Biochemist: The target is a KOW domain-containing protein from Clostridium: MKVGDKIWLRKYIGRSGHIIETTIKSIGRKYITVECLPKKKFYIENLQQKDGCGISDFLIRDIKQYVEREKRRKKVNKLLRFNWKRLNADDLEQILNILSNYKEEN

The starting antibody Fv, numbered sequentially along its heavy (HC) and light (LC) chains, is: VH: EVQLVQSGAEVKKPGSSVKVSCKASGGSLRYSSISWVRQAPGQGLEWMGGISILARNTNYAQKFQGRVTITADESTSTAYMELSSLRSEDTAVYYCARLSNRPDDDVVSWGQGTLVTVSS VL: NFMLTQPHSVSESPGKTVTISCTRSSGSIRSKDVYWYQQRPGSAPTTVIYRNDQRPSGVPDRFSGSIDSSSNSASLTISGLKTEDEADYYCQSDTDDGYIEVFGGGTKLTVL

Folding the sequences together gives this model.
């Protein structure tokens, strides 16, 4: 990466997050700054906000990969919240077949 | 903990170049910024430039721009500083210093120093 | 660009307390991570303070760092002075964007 490169900011206002396209303003020993928030520092190693509390801003280098990961995460969460007790016996047996690689209950 | 070992002392003639090495041990150089700092006899510390290896970014002090080149080789965990067009006032001890890019590793580590003597 | 100004020398007796100042000429010192280095004669520098006021492992708690925003300065304070504390001390900070490093001129501490 270098100064002037395109980069994305995931900026949070409370629990609301926004993705903002910006450019790298500076690269120091430990931190990166970006043009849209020139006074805010982000660690070079993990692109996380310096001194963040709770939900913090962060930088994204590969926006397509990030968006794809977020879509997958939402699908997984939807499955984990699903009420499995409402499935019919045939569907439950198919799910048990998929899970057959796990230890049996005693 | 990363330890820094520098190349040995050198005696150089005016107009020549010197390349000092700084080898990191006990860790990867990948998450490091390496700074080069010199100290003329009886003088203070003077920053020459540095490299952020993960970011692939180098910065140089204006005084040395055009004469200094800082590079790194991650495969050998070694950073290099080359100073060209040497003059007698470039006689100094040259140090490398390392700061981690990681949030929880903030201590600067120093190499042992390399004496470069520029004389006729 | 900015400068960091330190006194050229300070001296004090064993067991006493000394404070070494580091004044930044422009831009706020509070927004930057100040480092302090100790250099004994013939030796490489070592870190005694990082991030304004933090001590590395192995540095005695009689070394402390502080920031004074009103004077735009950092301070290194050494209490209970010992003869082994006799050394040169340098402060260091970065430019506002963090890519240029600036050292103070250094302070020679003499323990009499």
């Amino acid at each position: 990466m270098k100064v002037g490169d395109k980069i994305w900011l995931r900026k949070y206002i409370g629990r609301s997050g926004h993705i903002i396209e910006t450019t790298i303003k500076s690269i120091g020993r430990k931190y990166i700054t970006v043009e849209c928030l020139p006074k805010k520092k982000f660690y070079i190693e993990n692109l996380q906000q310096k001194d963040g509390c709770g939900i913090s801003d962060f930088l994204i280098r590969d926006i397509k990969q990030y968006v794809e990961r977020e879509k997958r995460r939402k699908k997984v969460n939807k499955l984990l919240r699903f009420n499995w007790k409402r499935l019919n016996a045939d569907d439950l047996e198919q799910i048990l077949n998929i899970l057959s690689n796990y230890k049996e209950e005693n | 903990e990363v330890q820094l070992v520098q190349s040995g002392a050198e005696v150089k003639k005016p107009g020549s170049s010197v390349k000092v090495s700084c080898k990191a041990s006990g860790g990867s150089l990948r998450y490091s910024s390496i700074s080069w700092v010199r100290q003329a006899p009886g003088q203070g510390l003077e920053w020459m430039g540095g490299i952020s290896i993960l970011a692939r970014n180098t910065n140089y002090a204006q005084k040395f721009q055009g004469r200094v080149t800082i590079t790194a080789d991650e495969s050998t965990s070694t950073a290099y500083m080359e100073l060209s067009s040497l003059r007698s006032e470039d006689t100094a001890v040259y140090y490398c210093a390392r700061l981690s890019n990681r949030p929880d590793d903030d201590v600067v580590s120093w190499g042992q120093g390399t004496l470069v003597t520029v004389s006729s | 660009n900015f400068m960091l100004t330190q006194p050229h020398s300070v001296s004090e007796s064993p067991g006493k307390t000394v404070t070494i100042s580091c004044t930044r000429s422009s831009g706020s010192i509070r927004s930057k991570d100040v480092y302090w280095y100790q250099q004994r004669p013939g030796s490489a520098p070592t870190t005694v303070i990082y991030r304004n006021d933090q001590r590395p492992s192995g540095v005695p708690d009689r070394f402390s760092g502080s920031i004074d925003s009103s004077s735009n300065s950092a301070s290194l304070t050494i209490s209970g002075l010992k003869t082994e504390d006799e050394a040169d001390y340098y402060c260091q900070s970065d430019t506002d964007d963090g890519y240029i490093e600036v050292f103070g001129g250094g302070t020679k501490l003499t323990v009499l």

Structural biologist: All structures and binding effects here come from computation, not measurement.

Biochemist: The first step pairs HC Ser35→Glu with LC Lys32→Gln. What happens?

Structural biologist: HC Ser35 grazes target Arg29, and LC Lys32 has no consistent contact. Predicted affinity is lower than for the start, which remains our reference, the best design so far. The variant cannot be placed reliably, so the cause is unclear.

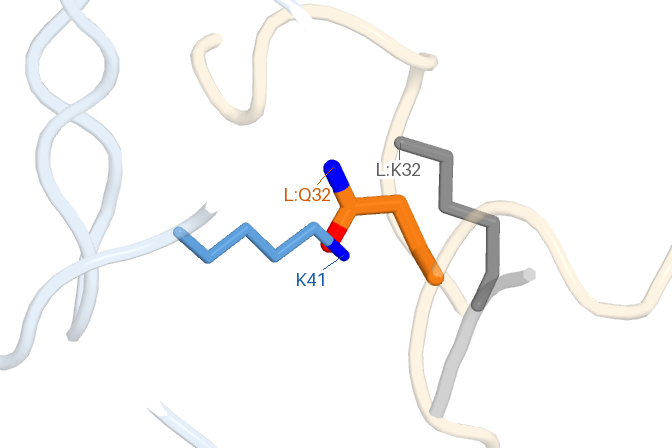
LC Lys32→Gln is shown near target Lys41, with the old side chain gray, the new one orange and the target blue. Here and below, any dashes link polar atoms that lie close in one sampled model; the text follows the consensus of the predictions, so the two can differ.

Biochemist: What about HC Ser33→Leu with HC Ser100→Thr?

Structural biologist: HC Ser33 rests against target Arg29 and hydrogen-bonds to its backbone, while the HC Ser100 backbone bonds to target Lys30. The pair underperforms in silico. No dependable pose emerges, though leucine cannot replace serine's hydroxyl and may crowd the target loop.

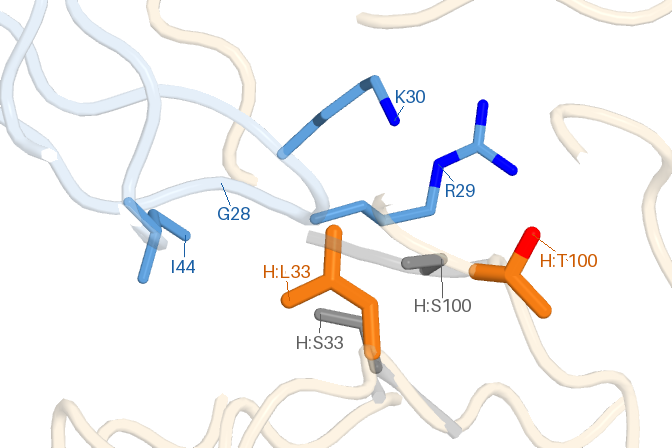
HC Ser33→Leu and HC Ser100→Thr are overlaid on the reference pose near target Arg29 and Lys30.

Biochemist: And HC Asn59→Ile with LC Tyr35→Gln?

Structural biologist: HC Asn59 hydrogen-bonds to the backbone of target Ile27, and LC Tyr35 brushes target Arg29. These changes are expected to reduce affinity. The geometry is uncertain, but isoleucine's inability to make that bond may contribute.

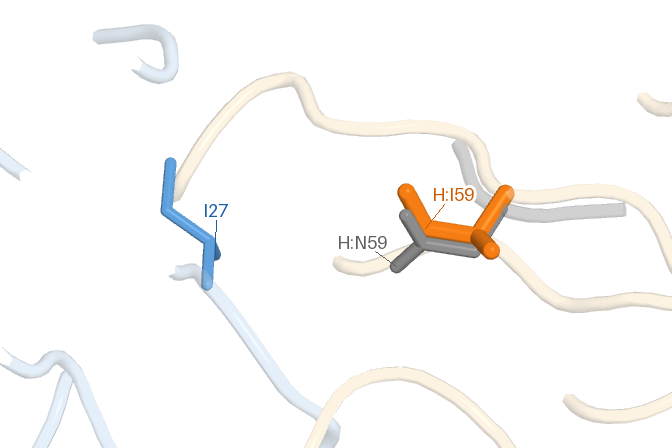
HC Asn59→Ile is overlaid on the reference pose beside target Ile27.

Biochemist: How does HC Ser52→Asn fare with HC Ser100→Asp?

Structural biologist: HC Ser52 hydrogen-bonds to the target Gly28 backbone, and HC Ser100 has its backbone bond to target Lys30. Predicted affinity is about the same, so the reference stays. HC Asn52 contacts target Ile27 and bonds to the backbone of target Gly28 and Arg29. However, HC Asp100 scarcely reaches the lysine, and HC Asn101 loses its bond to target Arg29. Gains and losses may cancel.

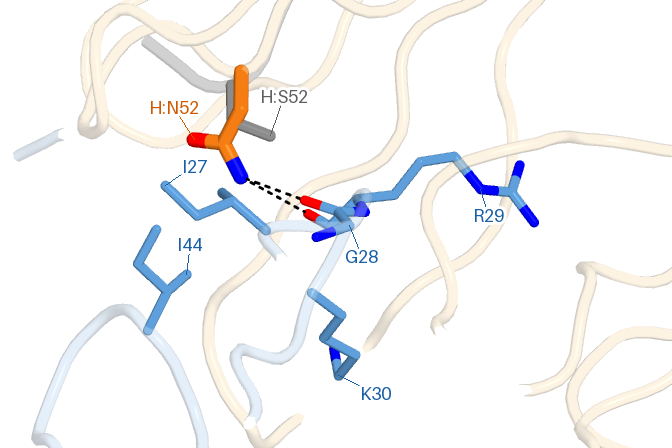
HC Ser52→Asn is shown with target Ile27, Gly28 and Arg29.

Biochemist: What comes of HC Ser52→Val with LC Lys32→Asp?

Structural biologist: The serine bonds to target Gly28, while the lysine lacks a steady partner. Predicted affinity is higher, and this becomes the reference. HC Val52 lies against target Ile27, as HC Ala55 now does. LC Asp32 forms a salt bridge with target Lys41, which also bonds to the LC Ser31 backbone. Nonpolar packing and charge pairing plausibly outweigh lost contacts with target Met1, Lys30 and Ile44, but neither change can be credited alone.

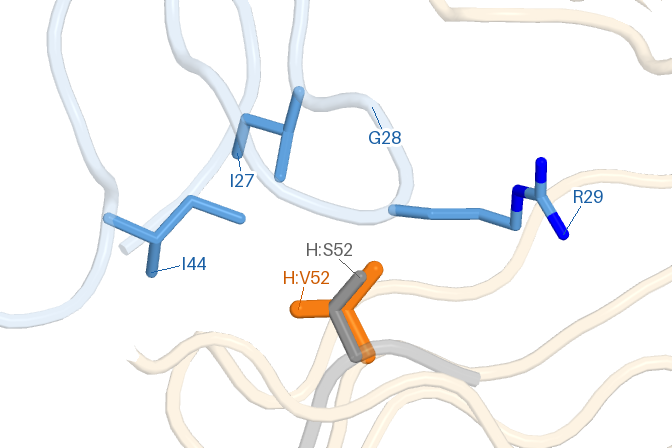
HC Ser52→Val is shown with target Ile27, Gly28, Arg29 and Ile44.

Biochemist: Next is HC Asn101→Ile with LC Gly98→Asp.

Structural biologist: HC Asn101 hydrogen-bonds to the target Arg29 backbone, and LC Gly98 skims target Ile27 and Gly28. This variant underperforms the new reference in silico. HC Ile101 packs against target Lys30, Ile44 and Glu45, but LC Asp98 makes little contact. HC Ser33 loses its bond to the target Arg29 backbone, and HC Val52 leaves target Ile27. Despite fresh contacts with the arginine, the fit around that loop seems disturbed.

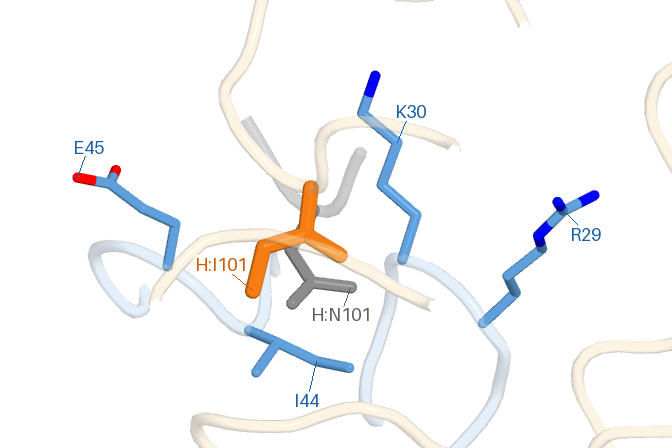
HC Asn101→Ile is shown among target Arg29, Lys30, Ile44 and Glu45.

Biochemist: What about HC Val52→Ala with LC Asp33→Leu?

Structural biologist: HC Val52 contacts target Ile27; LC Asp33 hydrogen-bonds to target Tyr31 and pairs with target Lys50. The changes are expected to reduce affinity. Without a trustworthy pose, I can only suggest that a smaller nonpolar surface, a missing charge or both are responsible.

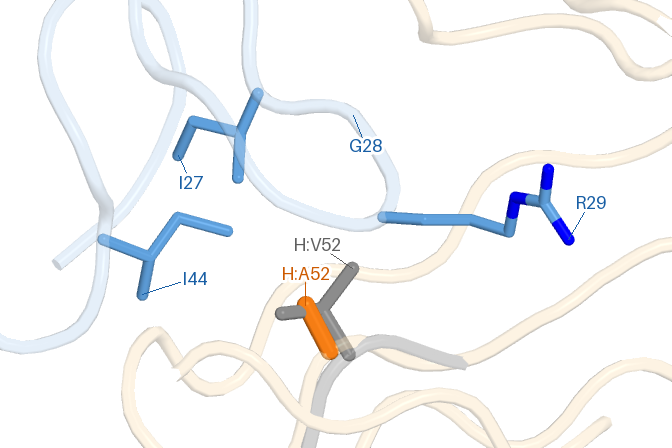
HC Val52→Ala is shown near target Ile27 and Ile44.

Biochemist: And HC Ala55→Tyr with LC Tyr99→Thr?

Structural biologist: HC Ala55 touches target Met1 and Ile27, while LC Tyr99 grazes target Ile27 and Gly28. The pair outperforms the reference in silico, and both changes carry forward. HC Tyr55 packs against target Met1 and Ile44 and bonds to the latter's backbone. HC Val52 and HC Asn101 also reach that isoleucine as HC Leu54 leaves it. LC Thr99 stays peripheral, so fuller coverage of the hydrophobic patch is a plausible explanation, though untested on its own.

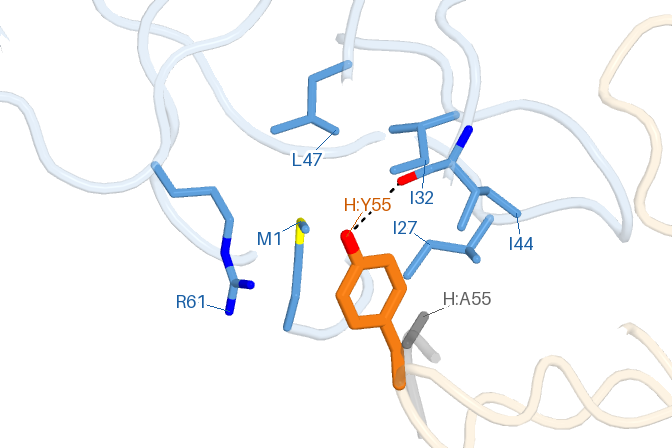
HC Ala55→Tyr is shown with target Met1, Ile27, Ile44 and Arg61.

Biochemist: How about HC Asn101→Trp with LC Asp97→Leu?

Structural biologist: HC Asn101 bonds to the target Arg29 backbone and touches target Ile44. LC Asp97 sits against target Ser26, bonding through its own backbone. Predicted affinity is much lower. HC Trp101 keeps the asparagine's contacts, but LC Leu97 makes only glancing ones, and HC Tyr55 loses its hold on target Ile44. Tryptophan's bulk may unsettle that patch, and the lost serine contact may add to the cost.

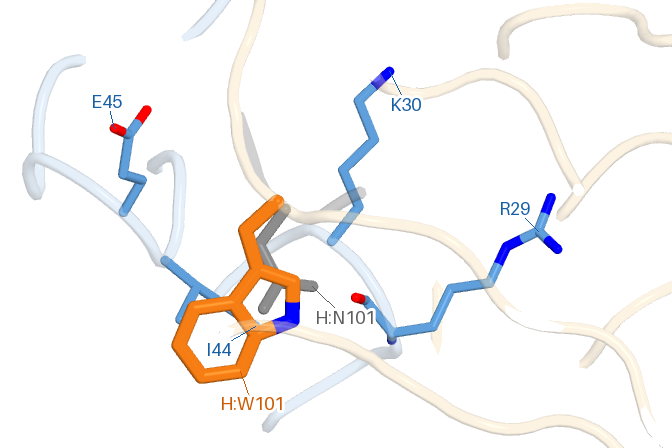
HC Asn101→Trp is shown among target Arg29, Lys30, Ile44 and Glu45.

Biochemist: What does HC Asn57→Phe do alongside LC Asp94→Trp?

Structural biologist: HC Asn57 leans on target Ile27, and LC Asp94 forms a salt bridge with target Arg29. Expected affinity hardly moves, so neither change is kept. HC Phe57 extends to target Lys2 and Val3. LC Trp94 packs against the arginine, which now pairs with LC Asp32, perhaps making up for the lost bridge.

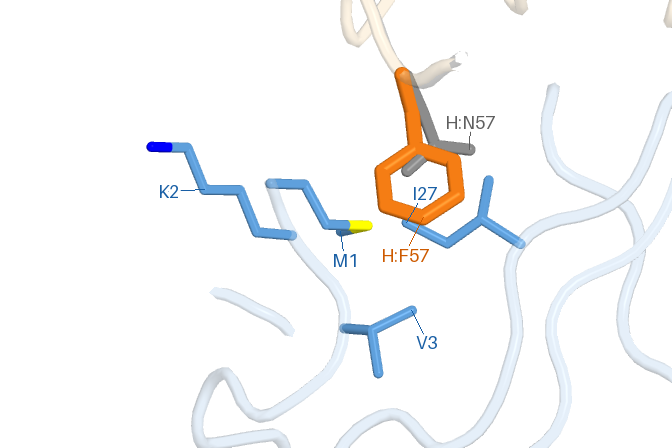
HC Asn57→Phe is shown with target Met1, Lys2, Val3 and Ile27.

Biochemist: The next step combines HC Asn101→Ile with LC Asp32→Ser.

Structural biologist: HC Asn101 contacts target Arg29 and Ile44, and LC Asp32 pairs with target Lys41. This combination is expected to enhance affinity and becomes the reference. HC Ile101 packs against target Ile44 and Glu45, while LC Ser32 only brushes the lysine. HC Val52 gains target Arg29, and HC Tyr55 switches its hydrogen bond to target Arg61. Isoleucine appears to suit this surface. That casts suspicion on its earlier partner, LC Gly98→Asp, although the reference also differs between those steps.

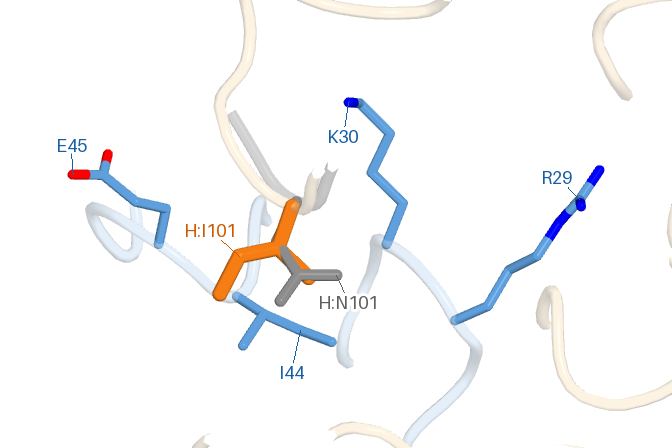
HC Asn101→Ile is shown beside target Arg29, Lys30, Ile44 and Glu45.

Biochemist: What about HC Tyr55→Ile with LC Asn52→Asp?

Structural biologist: HC Tyr55 contacts target Met1, Ile44 and Arg61; LC Asn52 has no lasting contact. The variant performs comparably in silico, and the reference holds. HC Ile55 settles against target Ile27 instead, and LC Asp52 stays unengaged. Another part of the hydrophobic patch may serve, though the contacts don't explain why the losses cost so little.

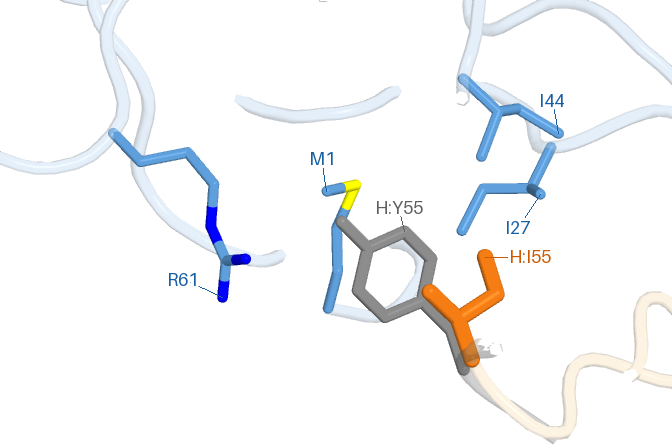
HC Tyr55→Ile is shown with target Met1, Ile27, Ile44 and Arg61.

Biochemist: And LC Ser31→Gly with LC Glu101→Arg?

Structural biologist: The LC Ser31 backbone bonds to target Lys41, and LC Glu101 lies against target Arg29 in a salt bridge. Predicted affinity is far lower. The pose shifts, with LC Gly31 bonding to target Lys11 and LC Arg101 meeting target Cys53, while heavy-chain packing against target Lys30 and Ile44 is reduced. Putting a positive charge beside the target's arginine probably disfavors the original arrangement.

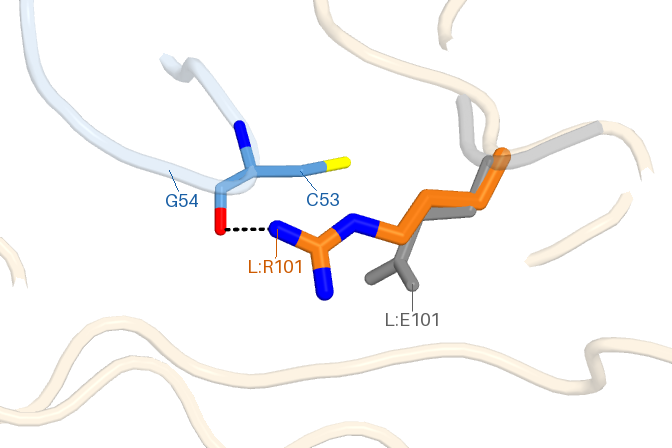
LC Glu101→Arg is shown near target Cys53 and Gly54, with the reference overlaid on the variant's pose.

Biochemist: How does HC Tyr55→Leu fare with HC Asn57→Phe?

Structural biologist: The tyrosine contacts target Met1, Ile44 and Arg61, and the asparagine touches target Ile27. Predicted affinity is essentially unchanged, leaving the reference in place. HC Leu55 covers target Met1, Ile27 and Ile44, and HC Phe57 meets target Val3 and Ile27. Added nonpolar contact may balance the lost hydrogen bonding.

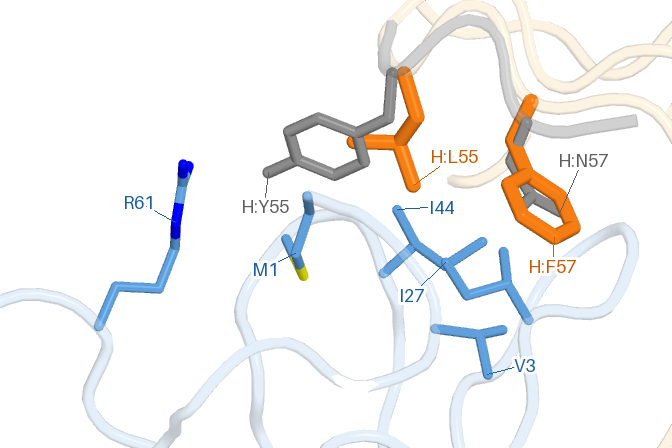
HC Tyr55→Leu and HC Asn57→Phe are shown with target Met1, Val3, Ile27 and Ile44.

Biochemist: What follows from HC Pro103→Phe with HC Asp106→Gln?

Structural biologist: HC Pro103 rests on target Tyr43 and Glu45, and HC Asp106 forms a salt bridge with target Lys30. The pair is expected to reduce affinity. HC Phe103 still contacts both partners, but HC Gln106 offers the lysine only a neutral hydrogen bond and packing, and HC Ser100 loses its bond there. New salt bridges elsewhere apparently fail to compensate, and losing proline may also loosen the loop.

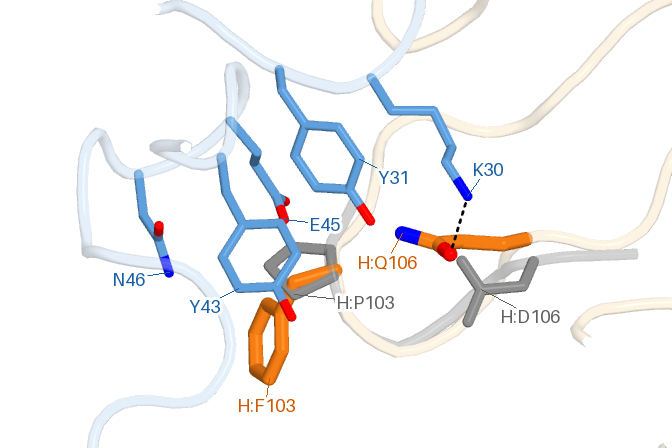
HC Pro103→Phe and HC Asp106→Gln are shown with target Lys30, Tyr43 and Glu45.

Biochemist: What about HC Ser35→Tyr with LC Tyr35→Trp?

Structural biologist: Both existing residues only graze target Arg29. The variant roughly matches the reference in silico and is not kept. HC Tyr35 hydrogen-bonds to the arginine and LC Trp35 packs against it, but LC Gln92 loses its bond there, suggesting an even exchange.

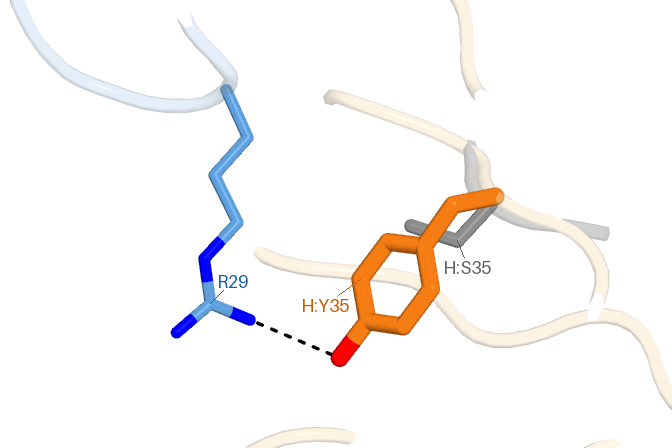
HC Ser35→Tyr is shown beside target Arg29.

Biochemist: And HC Ile101→Tyr with LC Asp94→Glu?

Structural biologist: HC Ile101 contacts target Ile44 and Glu45, and LC Asp94 pairs with target Arg29. Here predicted affinity is lower. Both replacements keep those contacts and add packing, yet HC Val52 loses target Arg29, and hydrogen bonds from HC Tyr55 and HC Ser100 disappear. The larger side chains may displace their neighbors.

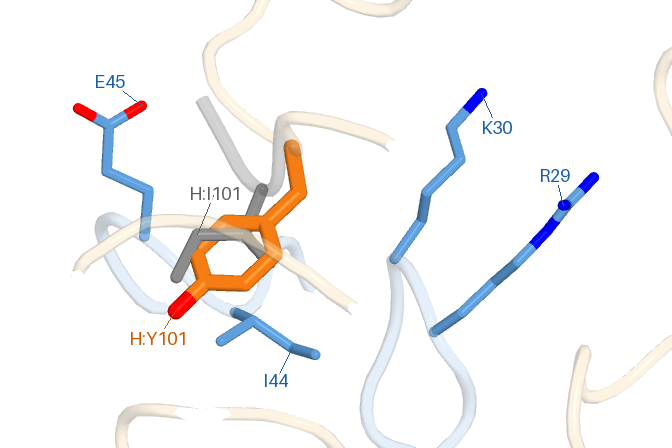
HC Ile101→Tyr is shown among target Arg29, Lys30, Ile44 and Glu45.

Biochemist: Which design ranks highest overall?

Structural biologist: The one carrying HC Ser52→Val, HC Ala55→Tyr, HC Asn101→Ile, LC Lys32→Ser and LC Tyr99→Thr. Its predicted affinity is far higher than the start's, and its interface is modelled with moderate confidence: VH: EVQLVQSGAEVKKPGSSVKVSCKASGGSLRYSSISWVRQAPGQGLEWMGGIVILYRNTNYAQKFQGRVTITADESTSTAYMELSSLRSEDTAVYYCARLSIRPDDDVVSWGQGTLVTVSS VL: NFMLTQPHSVSESPGKTVTISCTRSSGSIRSSDVYWYQQRPGSAPTTVIYRNDQRPSGVPDRFSGSIDSSSNSASLTISGLKTEDEADYYCQSDTDDGTIEVFGGGTKLTVL

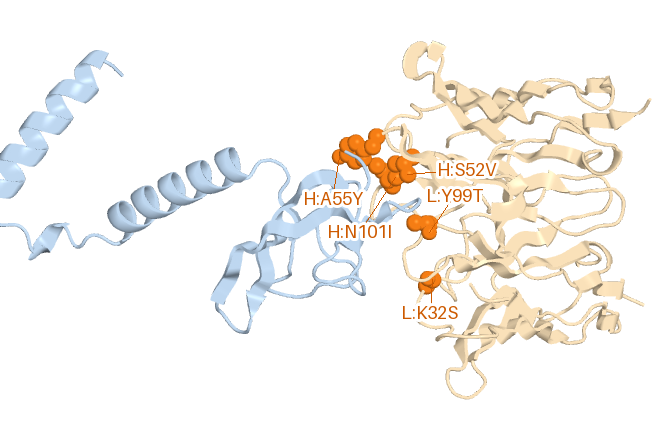
The whole complex shows the target pale blue and the binder pale orange, with side chains that differ from the start as orange spheres.

Biochemist: So what does this target want from a binder?

Structural biologist: The predictions favor acidic and polar partners around target Arg29 and Lys30. LC Asp94, LC Glu101 and LC Gln92 hold the arginine, while HC Asp106 and nearby backbone groups hold the lysine. HC Ser33 and HC Asn59 hydrogen-bond to the target backbone along this stretch, and LC Asp33 pairs with target Lys50.

They also favor nonpolar cover for target Met1, Ile27 and Ile44, with valine at HC 52, isoleucine at HC 101 and a sizeable side chain at HC 55, where variants with tyrosine, leucine or isoleucine fare similarly.

Because the changes come in pairs, individual effects remain inferences. Still, the predictions argue against a positive charge at LC 101, large aromatics at HC 101, removing the acids at HC 106, LC 33 or LC 97, and hydrophobic replacements at HC 33 or HC 59.